Q: The target is the glycolipid transfer protein of Opisthorchis viverrini, with this sequence: MEDALKVSNAVRDLNATHLRDMLQQEQTLHLSKKDSSGSVGLLWLKRTYEFLIRTLWHLSQSTSADSMYDIIIKAYDETLTKHHNRLMRHTFKLILHSLPKRSAFIKKLAYDHDGCERQVLSGAANCVKMLQPIVAKLNELLLEFQLEDIS

The starting minibinder is: MEKVYGFLQSLLILALLALIFFPDAKEGKKFYKKAKKAYKKMKKIAKKEAKKKGLDDELEDIAETLDAAFDAIEKKLDEREK

Backbone model:
């Protein structure tokens, strides 16, 4: 959780004006839809953050009846599935079966302390609150340049 | 070709999950290795399709960038194990 927070904080410090300048330059040069472009790269980064936010949210709402696969597949279906073909969906699902047990994951986030589940789940919800403004800003920017699907 | 390159970028994103979702560096490294293996397999498929369409030079440039990104993630995961 702390590593994800550090990555989130670094992304939050990015200057949106510089991202806008890149998007505008590529659109002017008719490069923005090219797979190698910064615009397409930013689109997929934003989609990944959407997936991470939904994963953390479902973790925060989960109980001991939920597996890590149950938690993450719900987030995947809400965010990335519509952007993946059948082969990619199969690949993602196979890899997601390699996730640790929920109890082991929570215990590791609590630094092997027992009885810290509530604090871990609350921390996940707080990470969602910190990440959402960054992702919303990225999404608004990508929509402005007609790079993201409206549906 | 948009779907091909976005597809390869999605596999890099999957590898990045190892840094974000796994506080245990050893378990994160195991997850990363599964994502890297999938990336190598999908990259091979993508190169065959790009060659058929005459786009193999562009895909090779993208693959070099993505290979470097995977290596950077792996280096960060190795640092976390220490």

A: Every structure and outcome discussed here is a prediction, and none rests on a binding measurement.

Q: What happens when the binder's Glu2 is changed to Leu?

A: The replacement is predicted to be neutral. It trades a negative charge for a hydrophobic side chain in the binder's opening loop. Neither version has a reliably placed pose on the target, so there are no contacts to compare, and the starting sequence remains the working design.

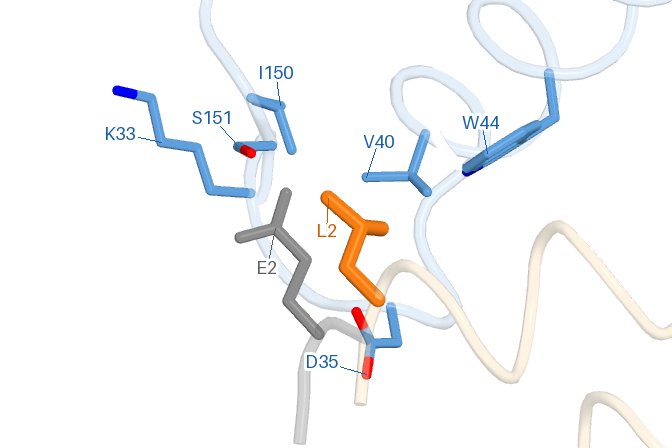
Glu2 to Leu near the target's Asp35, Val40 and Trp44, with the old side chain gray, the new one orange and target residues blue. Only one of the repeated predictions is pictured each time, with dashes for its possible hydrogen bonds; a bond that most other predictions lack is treated as absent in the text.

Q: And the neighboring binder residue, Met1 to Ala?

A: Computed binding is about the same. Shortening the first side chain leaves the binder's placement just as uncertain, and Met1 stays.

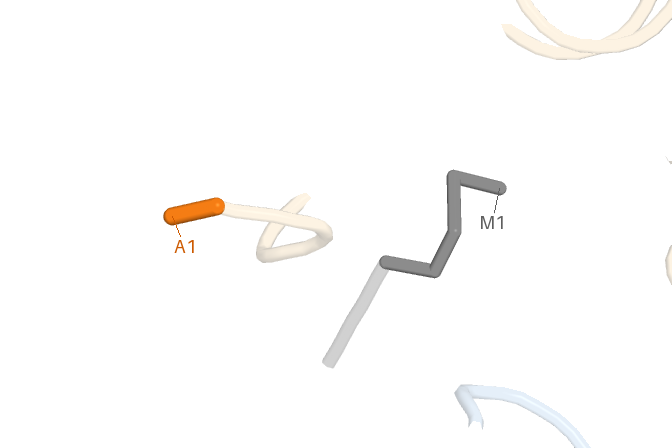
Met1 to Ala, with the old binder laid onto the new pose and no target residue close enough to draw.

Q: What about Leu11 to Arg, in the binder's first helix?

A: This design ranks worse. Arginine puts a charge into a largely hydrophobic stretch, which could spoil a surface suited to packing. That is an inference from the sequence, since the pose is uncertain with either residue. Leu11 is kept.

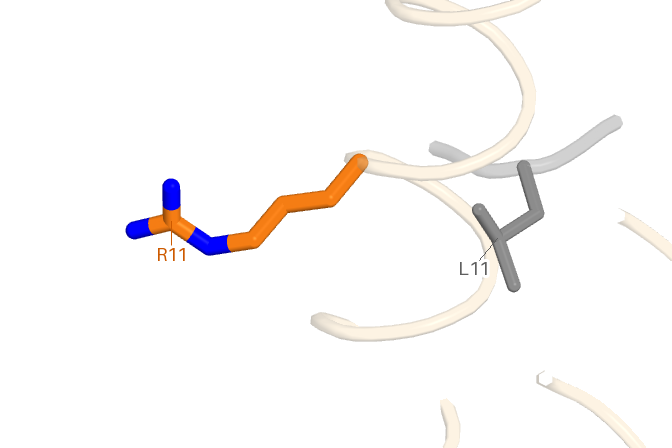
Leu11 to Arg, with the old binder laid onto the new pose and no target residue within drawing range.

Q: How does Glu27 to Ala fare, in the binder's second helix?

A: It is expected to hurt. Alanine removes a charge and most of the side chain, but with no dependable pose before or after, contacts cannot explain the result. The working design retains Glu27.

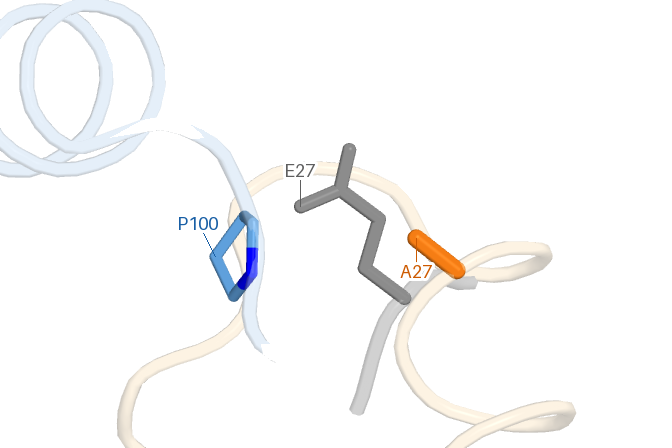
Glu27 to Ala, shown with the target's Pro100.

Q: Back in the binder's first helix, what does Leu14 to Phe do?

A: Predicted affinity falls. Both residues are hydrophobic, so the bulk or shape of the ring may be the difficulty, though the pose is too uncertain to identify a clash. Leu14 stays.

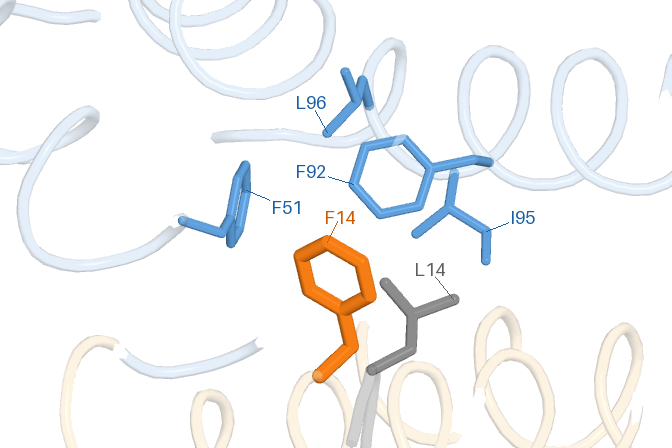
Leu14 to Phe, with the target's Phe51, Phe92, Ile95 and Leu96.

Q: What about Gln9 to His in the same helix?

A: The design ranks better. The binder now takes up a credible pose, in which His9 rests against the target's Trp44. A flat histidine ring can pack well on an aromatic side chain while keeping polar atoms available, and that may help locate the helix. His9 enters the working design.

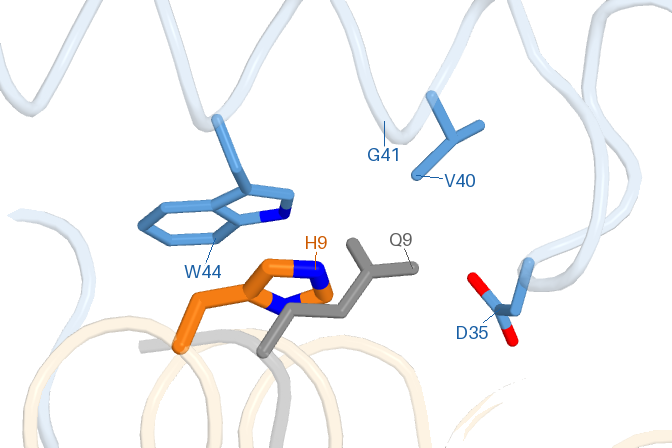
Gln9 to His, with the target's Asp35, Val40, Gly41 and Trp44.

Q: What follows from changing the binder's Ser10 to Ala?

A: Computed binding goes down. Ser10, in the first helix, hydrogen bonds to the target's His84 and packs against its Phe92. Alanine lacks the hydroxyl needed for that bond, and the pose becomes uncertain again. The hydroxyl probably helps hold the helix in position, and Ser10 is retained.

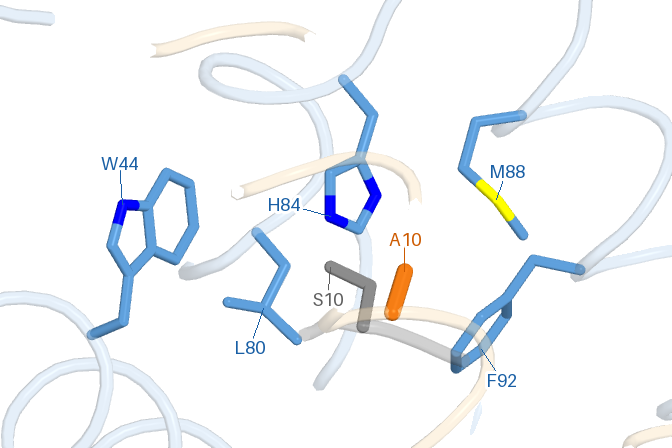
Ser10 to Ala, with target residues including His84, Met88 and Phe92.

Q: How does Met42 to Phe do, in the binder's second helix?

A: It is predicted to be beneficial. Met42 has no consistent contact with the target, whereas Phe42 lies against the target's Leu87, Met88 and Thr91. The broad, rigid ring seems to cover this mostly nonpolar patch better than a flexible methionine.

Elsewhere, the binder's Val4 picks up the target's Met88, and the binder's Ile13 loses contact with the target's Leu80. Phe42 joins His9 in the working design.

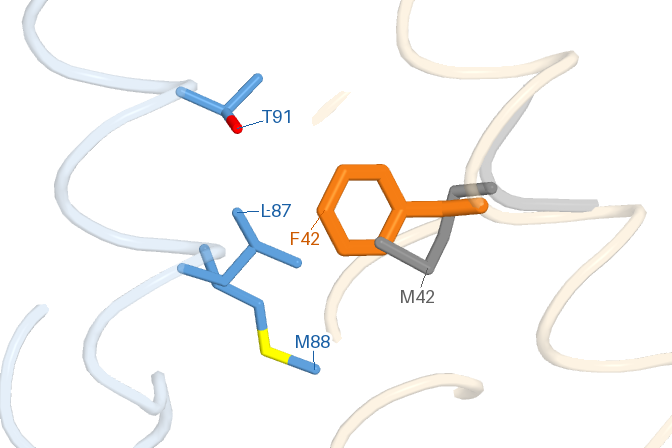
Met42 to Phe, with the target's Leu87, Met88 and Thr91.

Q: And Phe7 to Asp, in the binder's first helix?

A: Predicted affinity rises sharply. Phe7 packs against the target's His84, Met88, Thr91 and Phe92, while Asp7 keeps only Met88, so the local contacts do not explain the gain.

The start of the helix changes partners, however. The binder's Val4 leaves Met88, both Val4 and Tyr5 form backbone hydrogen bonds to the target's Asp35, and Tyr5 meets the target's Val40. An unfavorable approach between the binder's Glu58 and Asp35, both negative, also disappears. Aspartate may let the helix seat itself in a way the bulky ring does not. Asp7 is carried forward with His9 and Phe42.

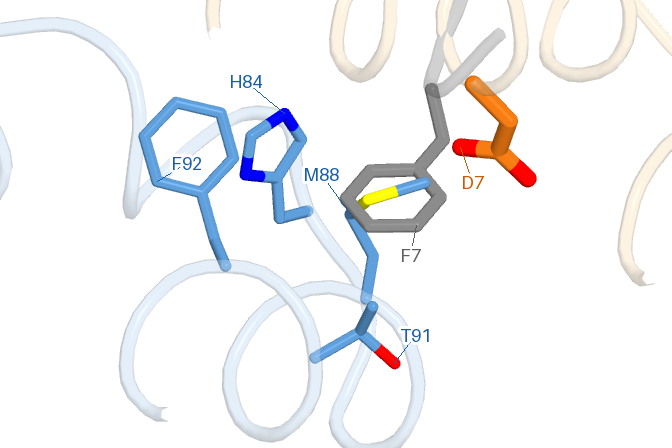
Phe7 to Asp, with the target's His84, Met88, Thr91 and Phe92.

Q: On that background, what does Met1 to Thr do?

A: The ranking hardly moves. The binder's Met1 only grazes the target's Asp35, and threonine makes no lasting contact, so there seems little to lose at this loop position. The working design is unchanged.

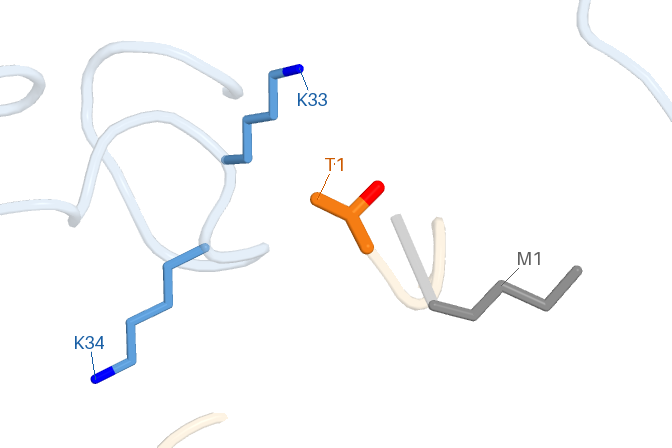
Met1 to Thr, with the target's Lys33 and Lys34.

Q: What about the binder's Glu2 to Asn?

A: This is predicted to be neutral. Both residues merely brush the target's Asp35. Removing a negative charge near an aspartate might seem useful, but the contact is probably too marginal to matter. Glu2 stays.

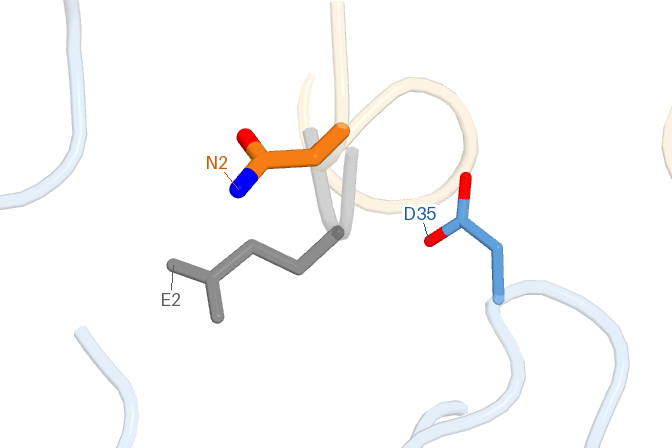
Glu2 to Asn, with the target's Asp35.

Q: What is the effect of Ala35 to Met, in the binder's second helix?

A: The design ranks far worse. Alanine scarcely reaches the target's Ile95, and methionine does pack against it. But the binder's Leu17 loses the target's Phe51, its Lys34 loses packing on the target's Ser98, and its Glu58 loses a hydrogen bond to the target's Ser36.

Such scattered losses suggest that the longer side chain wedges the binder out of position, at a cost greater than the local gain. Ala35 is kept.

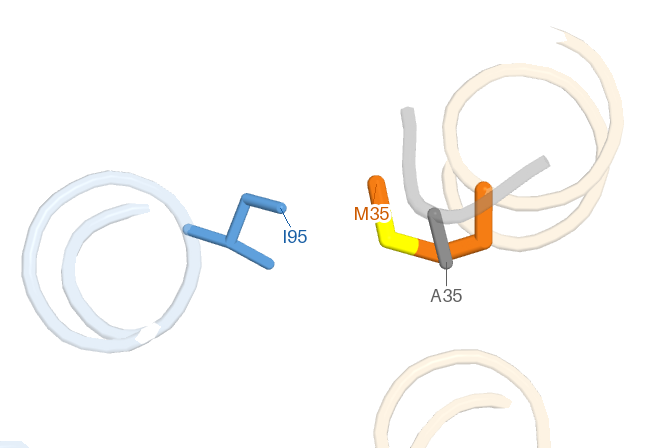
The binder's Ala35 to Met, with the target's Ile95.

Q: How does the binder's His9 to Thr fare?

A: It is expected to hurt a great deal. In the working design, His9 packs on the target's Trp44 and hydrogen bonds to its Thr48. Threonine is polar too, but apparently too short, making only glancing contact with either.

The binder also loses the bond from the Tyr5 backbone to the target's Asp35, and the packing of Ser10 and Ile13 on the target's Met88 and Leu80, respectively. New contacts of Ser10 with the target's Phe92 and of the binder's Glu58 with Asp35 do not compensate. His9 remains.

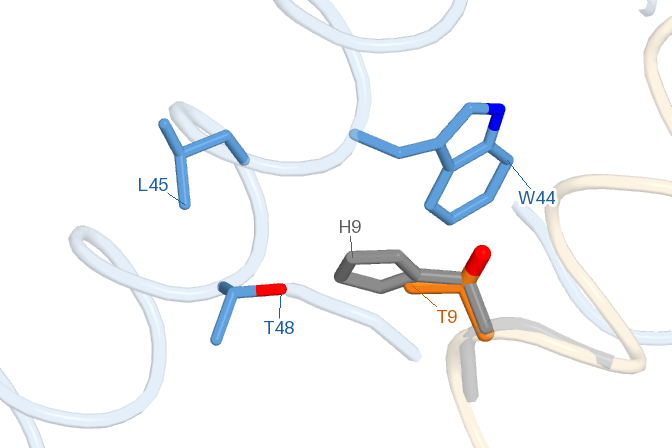
His9 to Thr, with the target's Trp44, Leu45 and Thr48.

Q: And His9 to Gly?

A: Computed binding goes down steeply. Glycine holds no steady contact with the target and may also loosen the helix. The binder's Val4 and Tyr5 lose their backbone bonds to the target's Asp35, Tyr5 leaves the target's Gly41, and the binder's Glu58 comes close to the like charge of Asp35.

With glutamine, threonine and glycine all ranking below histidine, this position seems to need its combination of reach, ring and hydrogen bonding. His9 is kept.

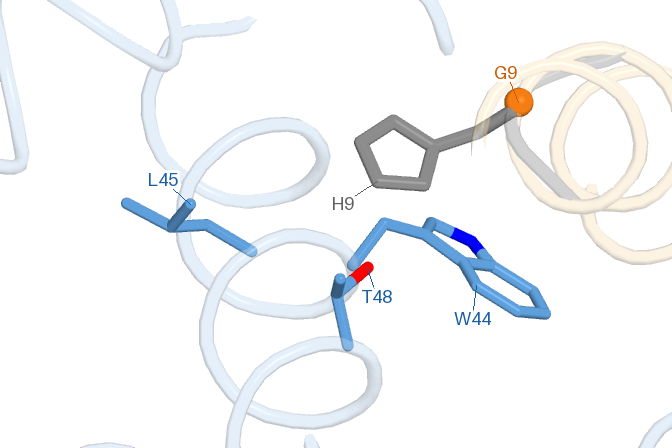
His9 to Gly, with the target's Trp44, Leu45 and Thr48.

Q: What does Ala38 to Gly do, in the binder's second helix?

A: Predicted affinity is essentially unchanged. The alanine's faint contacts with the target's Thr91 and Ile95 vanish, while the binder's Ser10 gains packing on the target's Phe92. The methyl group appears to contribute little, and the working design keeps Ala38.

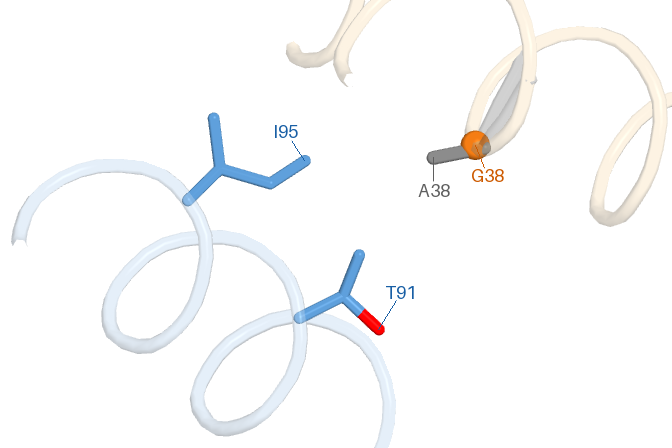
Ala38 to Gly, with the target's Thr91 and Ile95.

Q: What about the binder's Ser10 to Gly?

A: It is predicted to be deleterious. Serine hydrogen bonds to the target's His84 and packs on His84 and Met88, whereas glycine only skims those residues and Phe92.

The binder's opening residues rearrange as well. Glu2 forms a salt bridge with the target's Arg47, and Lys3 meets the target's His83 and His84, but Val4 and Tyr5 lose their backbone bonds to Asp35, and Tyr5 loses Gly41. Like the alanine result, this points to the hydroxyl as an anchor, so Ser10 stays.

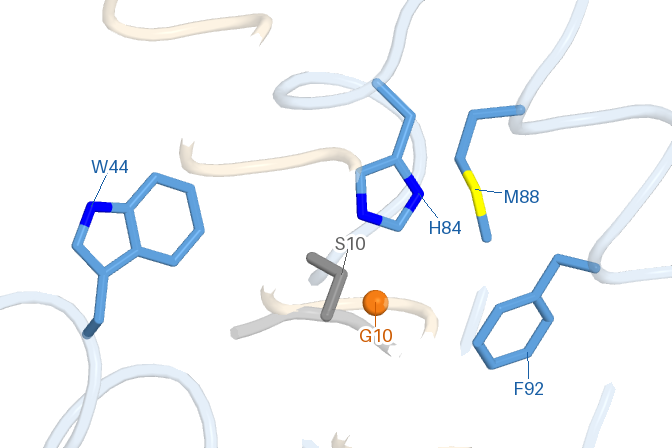
Ser10 to Gly, with the target's Trp44, His84, Met88 and Phe92.

Q: How does Tyr5 to Phe compare, in the binder's first helix?

A: The two rank about equally. Each packs against the target's Asp35, Val40, Gly41 and Trp44, and each keeps the backbone hydrogen bond to Asp35. The ring and backbone seem to do the work, with the hydroxyl dispensable. Tyr5 remains in the working design.

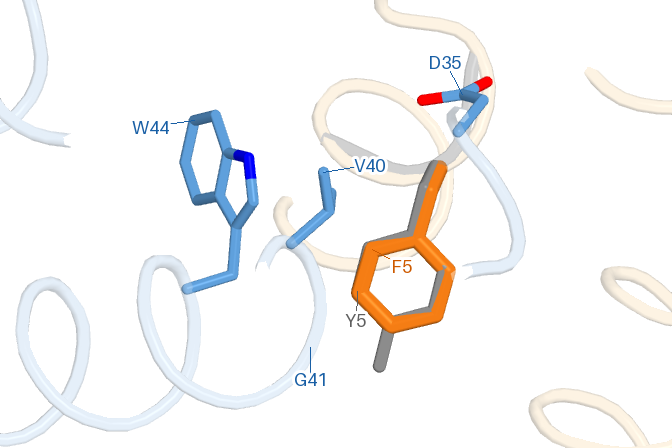
Tyr5 to Phe, with the target's Asp35, Val40, Gly41 and Trp44.

Q: And the binder's Asp7 to Ser?

A: That design ranks worse. Serine still touches the target's Met88, but the binder's Val4 and Tyr5 lose their backbone bonds to the target's Asp35. Tyr5 also leaves the target's Val40, and the binder's Glu58 again nears the negative charge of Asp35.

Being smaller than phenylalanine is therefore not the whole story. Aspartate's charge or shape may favor the better seating, though its own contact does not reveal how. Asp7 is retained.

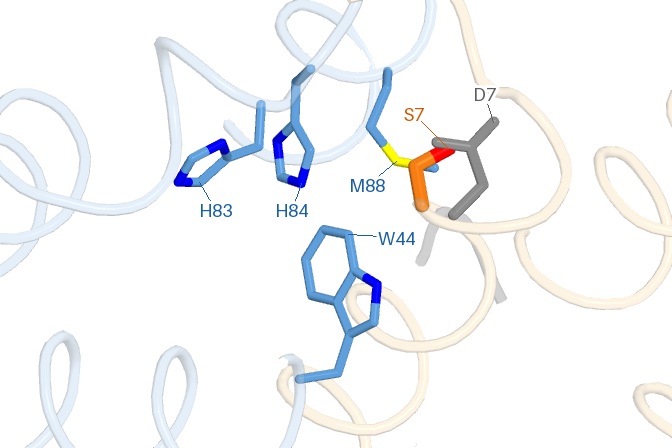
Asp7 to Ser, with the target's Trp44, His83, His84 and Met88.

Q: Which design is best overall?

A: It is the one combining Gln9 to His, Met42 to Phe and Phe7 to Asp, which ranks far better than the start and has a confidently predicted interface. Its sequence is: MEKVYGDLHSLLILALLALIFFPDAKEGKKFYKKAKKAYKKFKKIAKKEAKKKGLDDELEDIAETLDAAFDAIEKKLDEREK

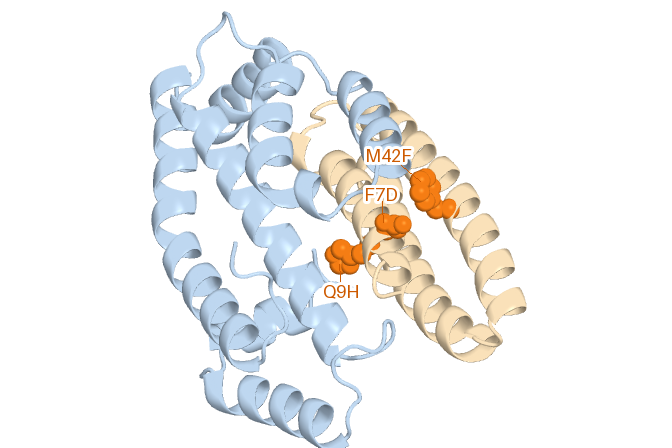
The final complex, with the target pale blue, the binder pale orange and the side chains that differ from the start as orange spheres.

Q: What does this target want from a binder?

A: The predictions favor a hydrophobic first helix located by specific polar contacts. The binder's His9 supplies a ring against the target's Trp44 and a hydrogen bond to Thr48, while Ser10 offers a hydroxyl to the target's His84. An aromatic residue at binder position 5, Tyr or Phe, covers the target's Val40, Gly41 and Trp44. Aspartate is preferred at position 7, where it goes with backbone bonds from positions 4 and 5 to the target's Asp35.

Further along, the binder's Leu11, Ile13, Leu14, Leu17, Ile20, Phe21 and Phe22 cover a broad nonpolar surface that includes the target's Phe51, Leu52, Ile72, Met88, Phe92, Ile95 and Leu99. In the second helix, the predictions favor phenylalanine at position 42 against the target's Leu87, Met88 and Thr91, and a small residue at 35. The binder's Phe31 and Lys34 meet the target around Ser98, and its Glu58 and Ile62 meet the loop holding Asp35 and Ser36, though these positions are untested.

The predictions argue against shortening the binder's His9, removing the Ser10 hydroxyl, or placing Phe or Ser at 7, Phe at 14 or Met at 35. Arg at 11 and Ala at 27 are also disfavored, though the evidence there, as at 14, comes from uncertain poses. Positions 1, 2 and 38 tolerate the replacements tried. Above all, the predictions favor side chains that keep the whole binder well seated, even when another residue would make more contact locally.